Biochemist: The target is a bacterial phosphoesterase, or possibly one domain of it. Its sequence is: MRIGIISDTHMPRRGNTLPQFVLEAFSNVDMILHAGDINDWSVLRELNELAPTTAIAGNTDSPAMADILGQKITLELDGFQVGLTHGHLGRGKTTPERALHTFPDADVIVFGHSHQPYNKDHNGQLLLNPGSATDPRGEPRPSVAILTLTDAGASAEIVYR

The starting design is a 63-residue minibinder: MRSVKFTVVDLATGQRIVKKVEGDAPKVPEEIVEYNLREFLRRVRRILGPRPRRLRLTVEINN

Where does it sit on the target?

Structural biologist: All the structures and outcomes here are computed predictions, with no experimental check. The binder's second strand pairs with the target strand running from Q71 to E76. Its first helix lies across the neighbouring target surface, from D67, I68 and W41, past N48 and T54, to M31, D30 and M1.

Biochemist: With that as the working design, what does D24V do in the binder's loop?

Structural biologist: It is predicted to be neutral. Aspartate grazes target Q71, while valine brushes D67, I68 and G70. Binder A25 gains a backbone hydrogen bond with target D67, but with no evident benefit, so the mutation is not kept.

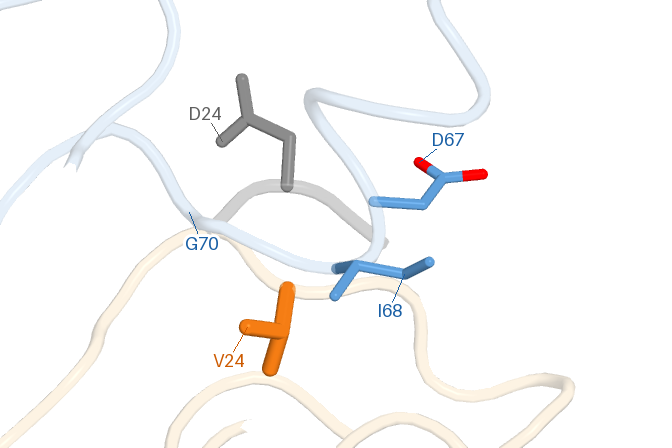
D24V, with the old binder laid onto the new pose, showing the old side chain in gray, the new in orange and target D67, I68 and G70 in blue. In every panel, a dashed line is a polar contact in that particular model; only those that persist from model to model count as bonds in the text.

Biochemist: What about Y35V with R46Y, both in the helix?

Structural biologist: That mutant is predicted to be strongly deleterious. Y35 rests against target W41, I68 and L69, whereas the small valine reaches only I68. Tyrosine at 46 still lies against target D30 and P52 but loses arginine's hydrogen bond to the V29 backbone. Binder E39 also slips off target T53. Either mutation could be responsible.

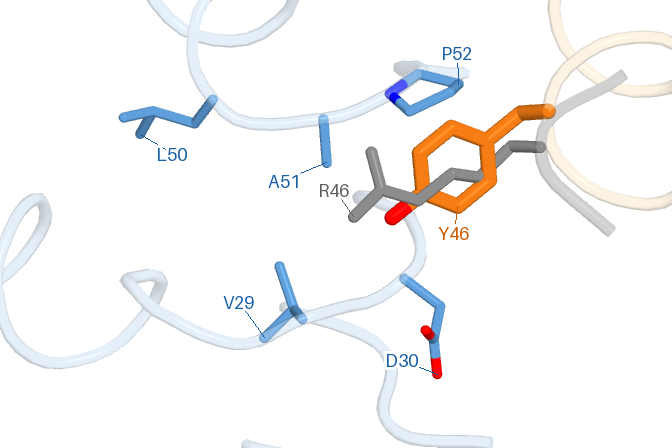
R46Y beside target V29, D30, L50, A51 and P52.

Biochemist: And P52K, at the binder's own loop proline?

Structural biologist: The prediction is neutral. Neither residue makes a lasting contact with the target, which probably explains it, and the proline stays.

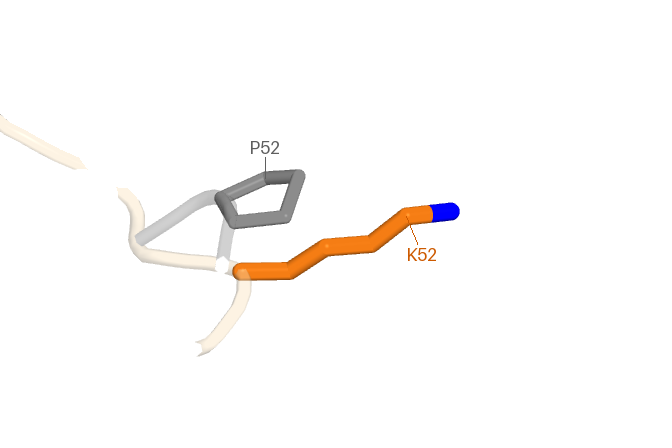
Binder mutation P52K, with no target residue near enough to draw.

Biochemist: How does I17R in the second strand fare alongside R46K?

Structural biologist: Together they are predicted to be strongly deleterious. In the working design, I17 grazes target E76, and R46 engages target V29, D30 and P52. The mutant cannot be placed reliably on the target, so there are no new contacts to explain the loss or separate the mutations.

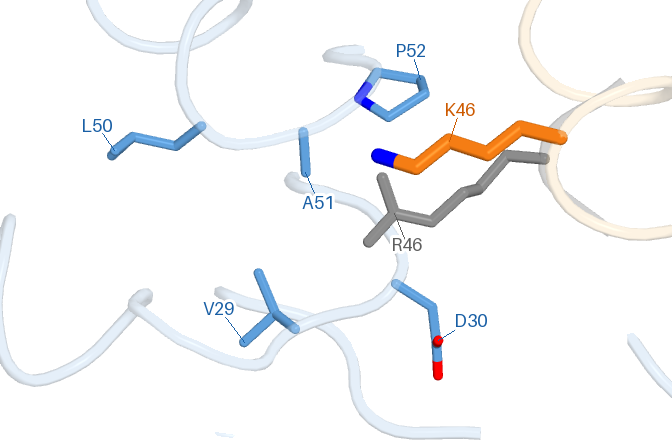
R46K, laid onto the earlier design's pose, near target V29, D30 and P52.

Biochemist: What happens with E22M, further along that strand?

Structural biologist: It is predicted to be deleterious. Methionine keeps the backbone hydrogen bonds with target Q71 and K72 and still leans on K72, but the salt bridge to that lysine goes. A negative charge may simply suit the lysine's surroundings better than a hydrophobic chain.

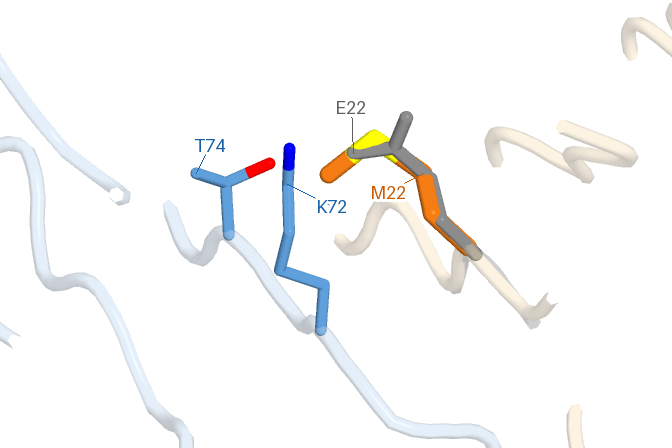
E22M beside target K72 and T74.

Biochemist: How about V21F in the strand, combined with E39H in the helix?

Structural biologist: This mutant is predicted to be strongly deleterious. Valine lies against target I73, while the bulkier phenylalanine reaches both I73 and L75. E39 sits on target T53 and T54 and hydrogen bonds to T54, whereas histidine rests on target P52 instead. The binder as a whole adopts a different pose, so one or both rings may fit poorly in the original arrangement, but their effects cannot be separated.

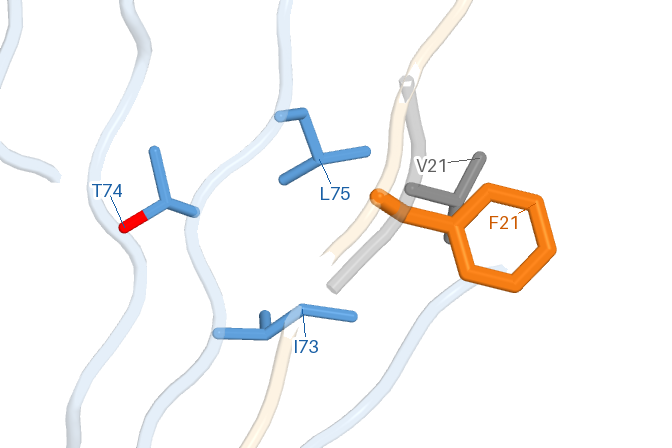
V21F, with the old binder laid onto the new pose, beside target I73, T74 and L75.

Biochemist: And R16K in the strand, with A25V in the loop?

Structural biologist: This pair is predicted to be deleterious. Arginine forms a salt bridge with target E76, which the shorter lysine hardly reaches. V25 settles against target D67 more closely than alanine, and binder D24 gains a backbone hydrogen bond to target Q71, while binder I32 leaves D67. The lost salt bridge is a plausible cause, though it is not isolated.

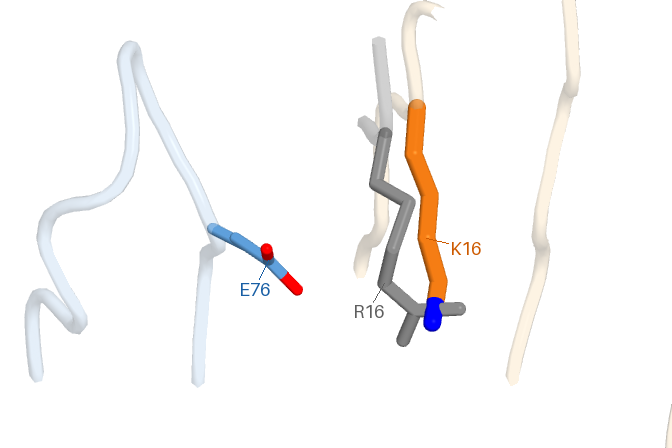
R16K beside target E76.

Biochemist: What about D24E in the loop and I32V in the helix?

Structural biologist: They are predicted to be beneficial, and this mutant becomes the working design. E24 only grazes target Q71, as aspartate does. The smaller valine stays against target I68 but no longer presses on D67, and binder K27 gains a backbone hydrogen bond to D67. Perhaps the loop settles better, but neither mutation can take the credit alone.

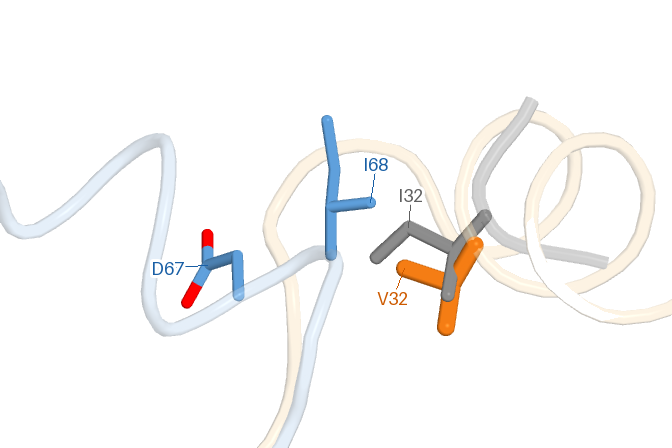
I32V beside target D67 and I68.

Biochemist: What does V32R with E39Q do in that helix?

Structural biologist: The combination is predicted to be strongly deleterious. Beforehand, V32 lies against target I68, and E39 sits on target T53 and T54, hydrogen bonding to T54. Afterwards no dependable pose emerges, so contacts cannot explain the result.

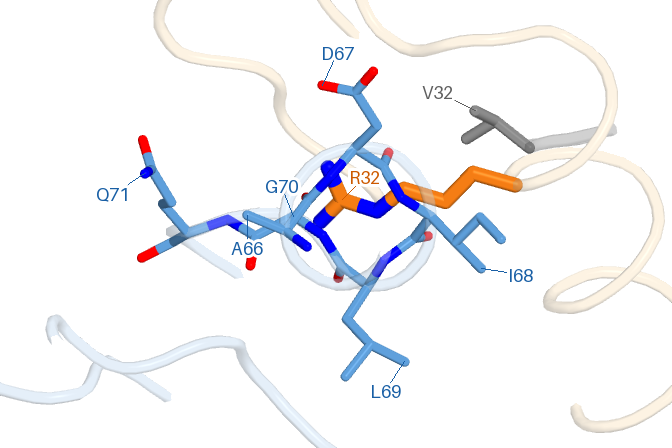
V32R, laid onto the earlier design's pose, near target residues A66 through Q71.

Biochemist: And E39Q alone?

Structural biologist: That is predicted to be deleterious, though less so, suggesting that V32R adds harm in the pair. Glutamine loses the hydrogen bond to target T54 and only skims N48 and T53. Binder R42 also loses a hydrogen bond to target N48, so the amide may unsettle the neighbouring polar contacts.

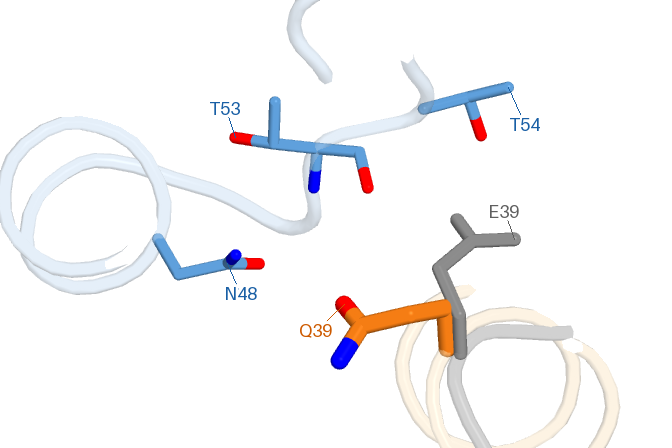
E39Q beside target N48, T53 and T54.

Biochemist: One helical turn along, what does R43I do?

Structural biologist: It is predicted to be beneficial and joins the working design. Isoleucine gives up arginine's hydrogen bond to target T54 but stays against M31, and binder R46 gains a salt bridge with target D30. A hydrophobic side chain probably suits the methionine better, and removing a nearby positive charge may help R46 settle.

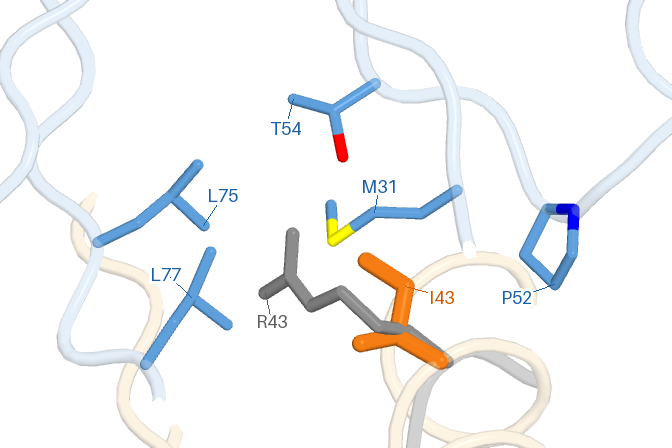
R43I among target M31, P52, T54, L75 and L77.

Biochemist: And I47L, another turn along?

Structural biologist: It is predicted to be neutral. Both isomers rest on target M1, which seems to accept either hydrophobic shape. Isoleucine stays.

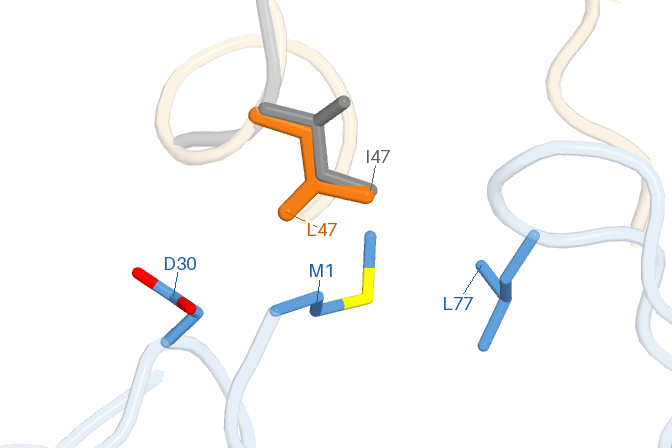
I47L near target M1, D30 and L77.

Biochemist: How about G23L in the loop, together with V32H?

Structural biologist: The predicted effect is neutral, so neither is kept. Glycine skims target G70 and Q71, whereas leucine lies against D67. V32 now only brushes target D67 and I68, while histidine hydrogen bonds to both backbones and leans on I68. Binder E24 gains a backbone hydrogen bond to target Q71, but binder P26 loses its contact with D67. The gains and losses may cancel.

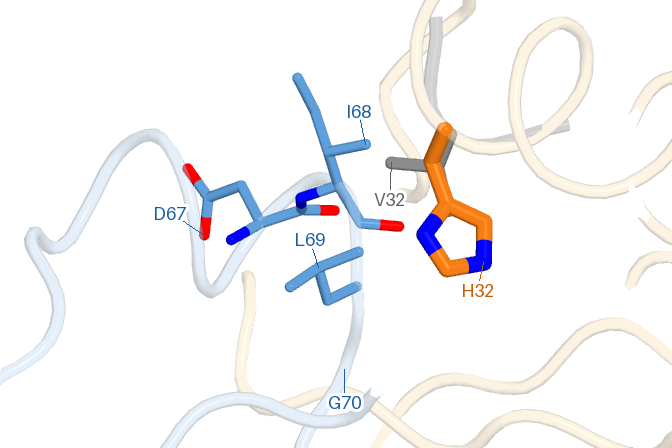
V32H beside target D67, I68, L69 and G70.

Biochemist: What about V32F by itself?

Structural biologist: That too is predicted to be neutral. The ring makes fuller contact with target I68 than valine does, but extra contact here apparently adds little. Valine remains.

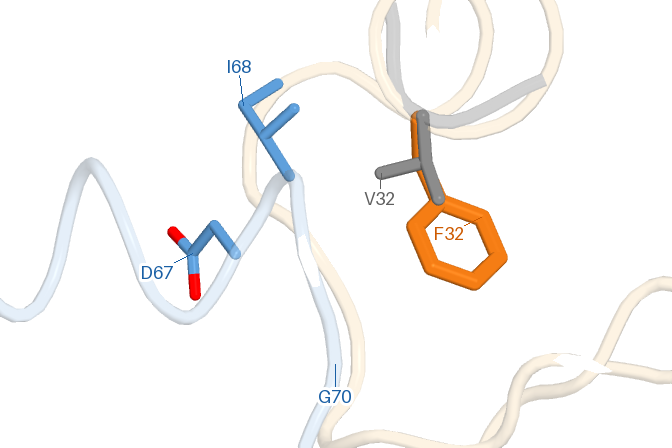
V32F beside target D67, I68 and G70.

Biochemist: What comes of the helix mutations Y35R and R42F?

Structural biologist: They are predicted to be deleterious. Arginine at 35 keeps target W41 but loses I68 and L69, hydrophobic residues that probably prefer a ring. Phenylalanine at 42 keeps target P52 but cannot make arginine's hydrogen bonds to N48. Binder P26 also leaves target D67, and binder N36 loses its bond to the I68 backbone. The blame cannot be divided between the two.

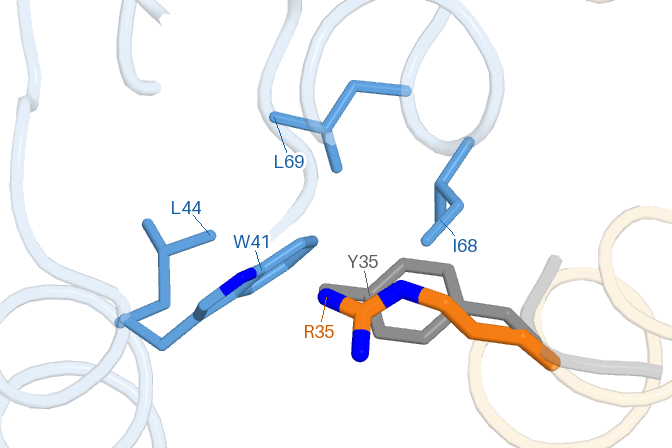
Y35R among target W41, L44, I68 and L69.

Biochemist: And N36K, next door in the helix?

Structural biologist: The mutation is predicted to be deleterious. Asparagine hydrogen bonds to the backbone of target I68, while the longer lysine bonds to the L69 backbone and lies against that residue. Binder K19 gains a hydrogen bond to target T54, but binder Y35 and P26 come away from target W41 and D67, respectively. Fitting the lysine may nudge the helix out of place.

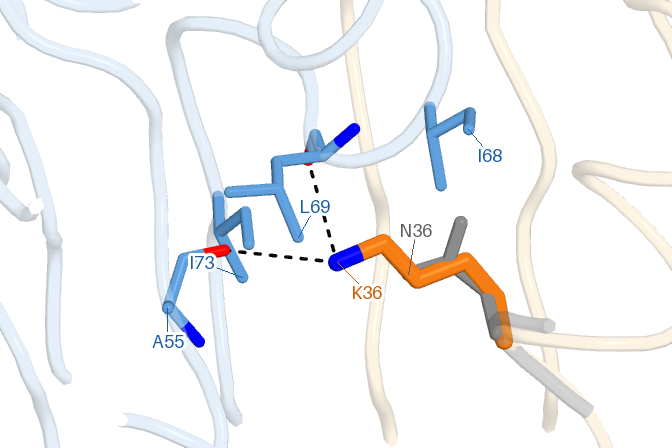
N36K near target A55, I68, L69 and I73.

Biochemist: What about K20Q in the strand with R46M in the helix?

Structural biologist: This mutant is predicted to be neutral and is not carried forward. Position 20 pairs with target T74 through its backbone, which glutamine does equally well. Methionine loses the hydrogen bond to target V29 and the salt bridge with D30, yet still covers D30 and P52. Those polar bonds therefore look dispensable, at least in this combination.

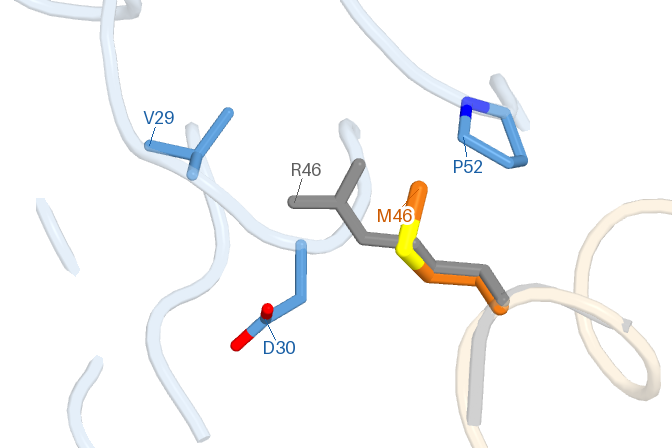
R46M beside target V29, D30 and P52.

Biochemist: Back in the strand, how does E22D fare?

Structural biologist: Neutral is the prediction, and glutamate stays. Aspartate keeps the backbone pairing and the contact with target K72 but loses the salt bridge. Since methionine loses it too, the bridge alone cannot explain the cost of E22M. Keeping an acidic or polar group here may matter more.

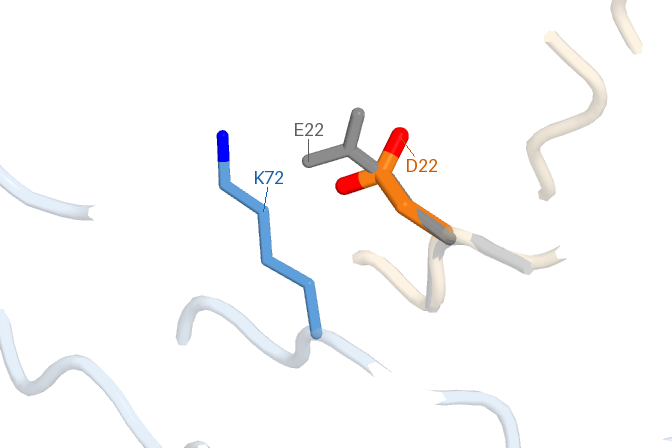
E22D beside target K72.

Biochemist: And E31L with E39A, both in the helix?

Structural biologist: The pair is predicted to be neutral and is not adopted. Leucine rests on target I68, which E31 hardly reaches. Alanine loses the hydrogen bond to target T54 and only grazes T53, and binder R42 loses part of its hold on target N48. Leucine may compensate, or alanine may be easier to accommodate than glutamine. The contacts do not settle which.

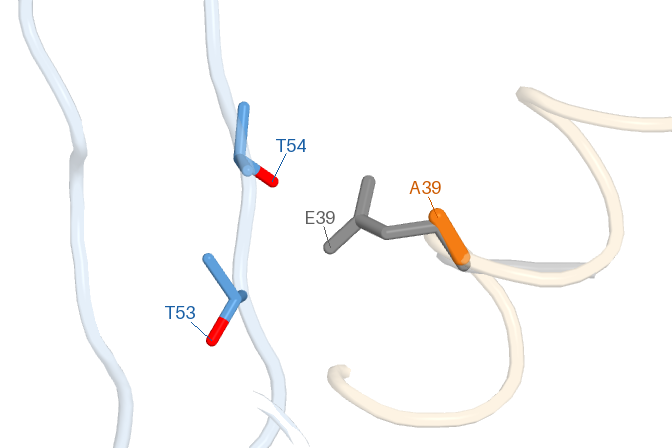
E39A beside target T53 and T54.

Biochemist: Which design comes out best overall?

Structural biologist: The one carrying D24E, I32V and R43I. It is predicted to be far better than the start, with a confidently modelled interface. Its sequence is: MRSVKFTVVDLATGQRIVKKVEGEAPKVPEEVVEYNLREFLRIVRRILGPRPRRLRLTVEINN

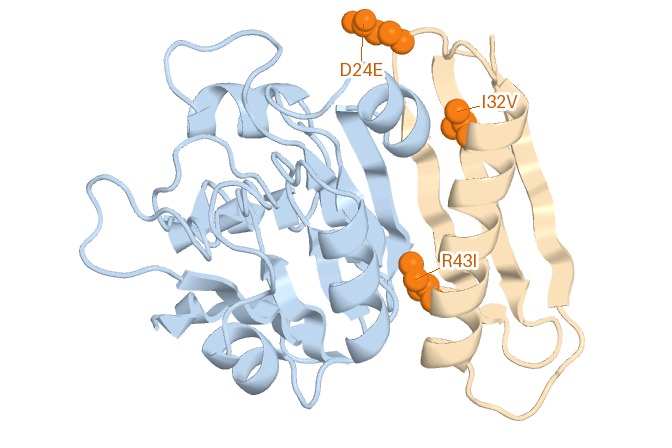
The whole final complex, with the target in pale blue, the binder in pale orange and the side chains that differ from the start as orange spheres.

Biochemist: So what does this target want from a binder?

Structural biologist: The predictions favor a strand paired with target Q71 to E76 through the backbones of binder positions 18, 20 and 22, with K19 and V21 against target I73. Complementary charges flank it: arginine at 16 for target E76, and an acidic residue at 22 near target K72.

Along the helix, they favor tyrosine at 35 against target W41, I68 and L69, a short polar asparagine at 36, and arginine at 42 for target N48. Glutamate is preferred to glutamine at 39, although alanine passes alongside E31L. Aliphatic residues suit 43 and 47, facing target M31 and M1. Position 46 covers target D30 and P52 with arginine or, alongside K20Q, methionine, and valine suffices at 32.

They argue against methionine at 22, lysine at 36, glutamine at 39 and probably arginine at 32. Replacing R16, V21, Y35 or R42, or putting histidine at 39 or tyrosine or lysine at 46, also looks risky, though that evidence comes only from paired mutations.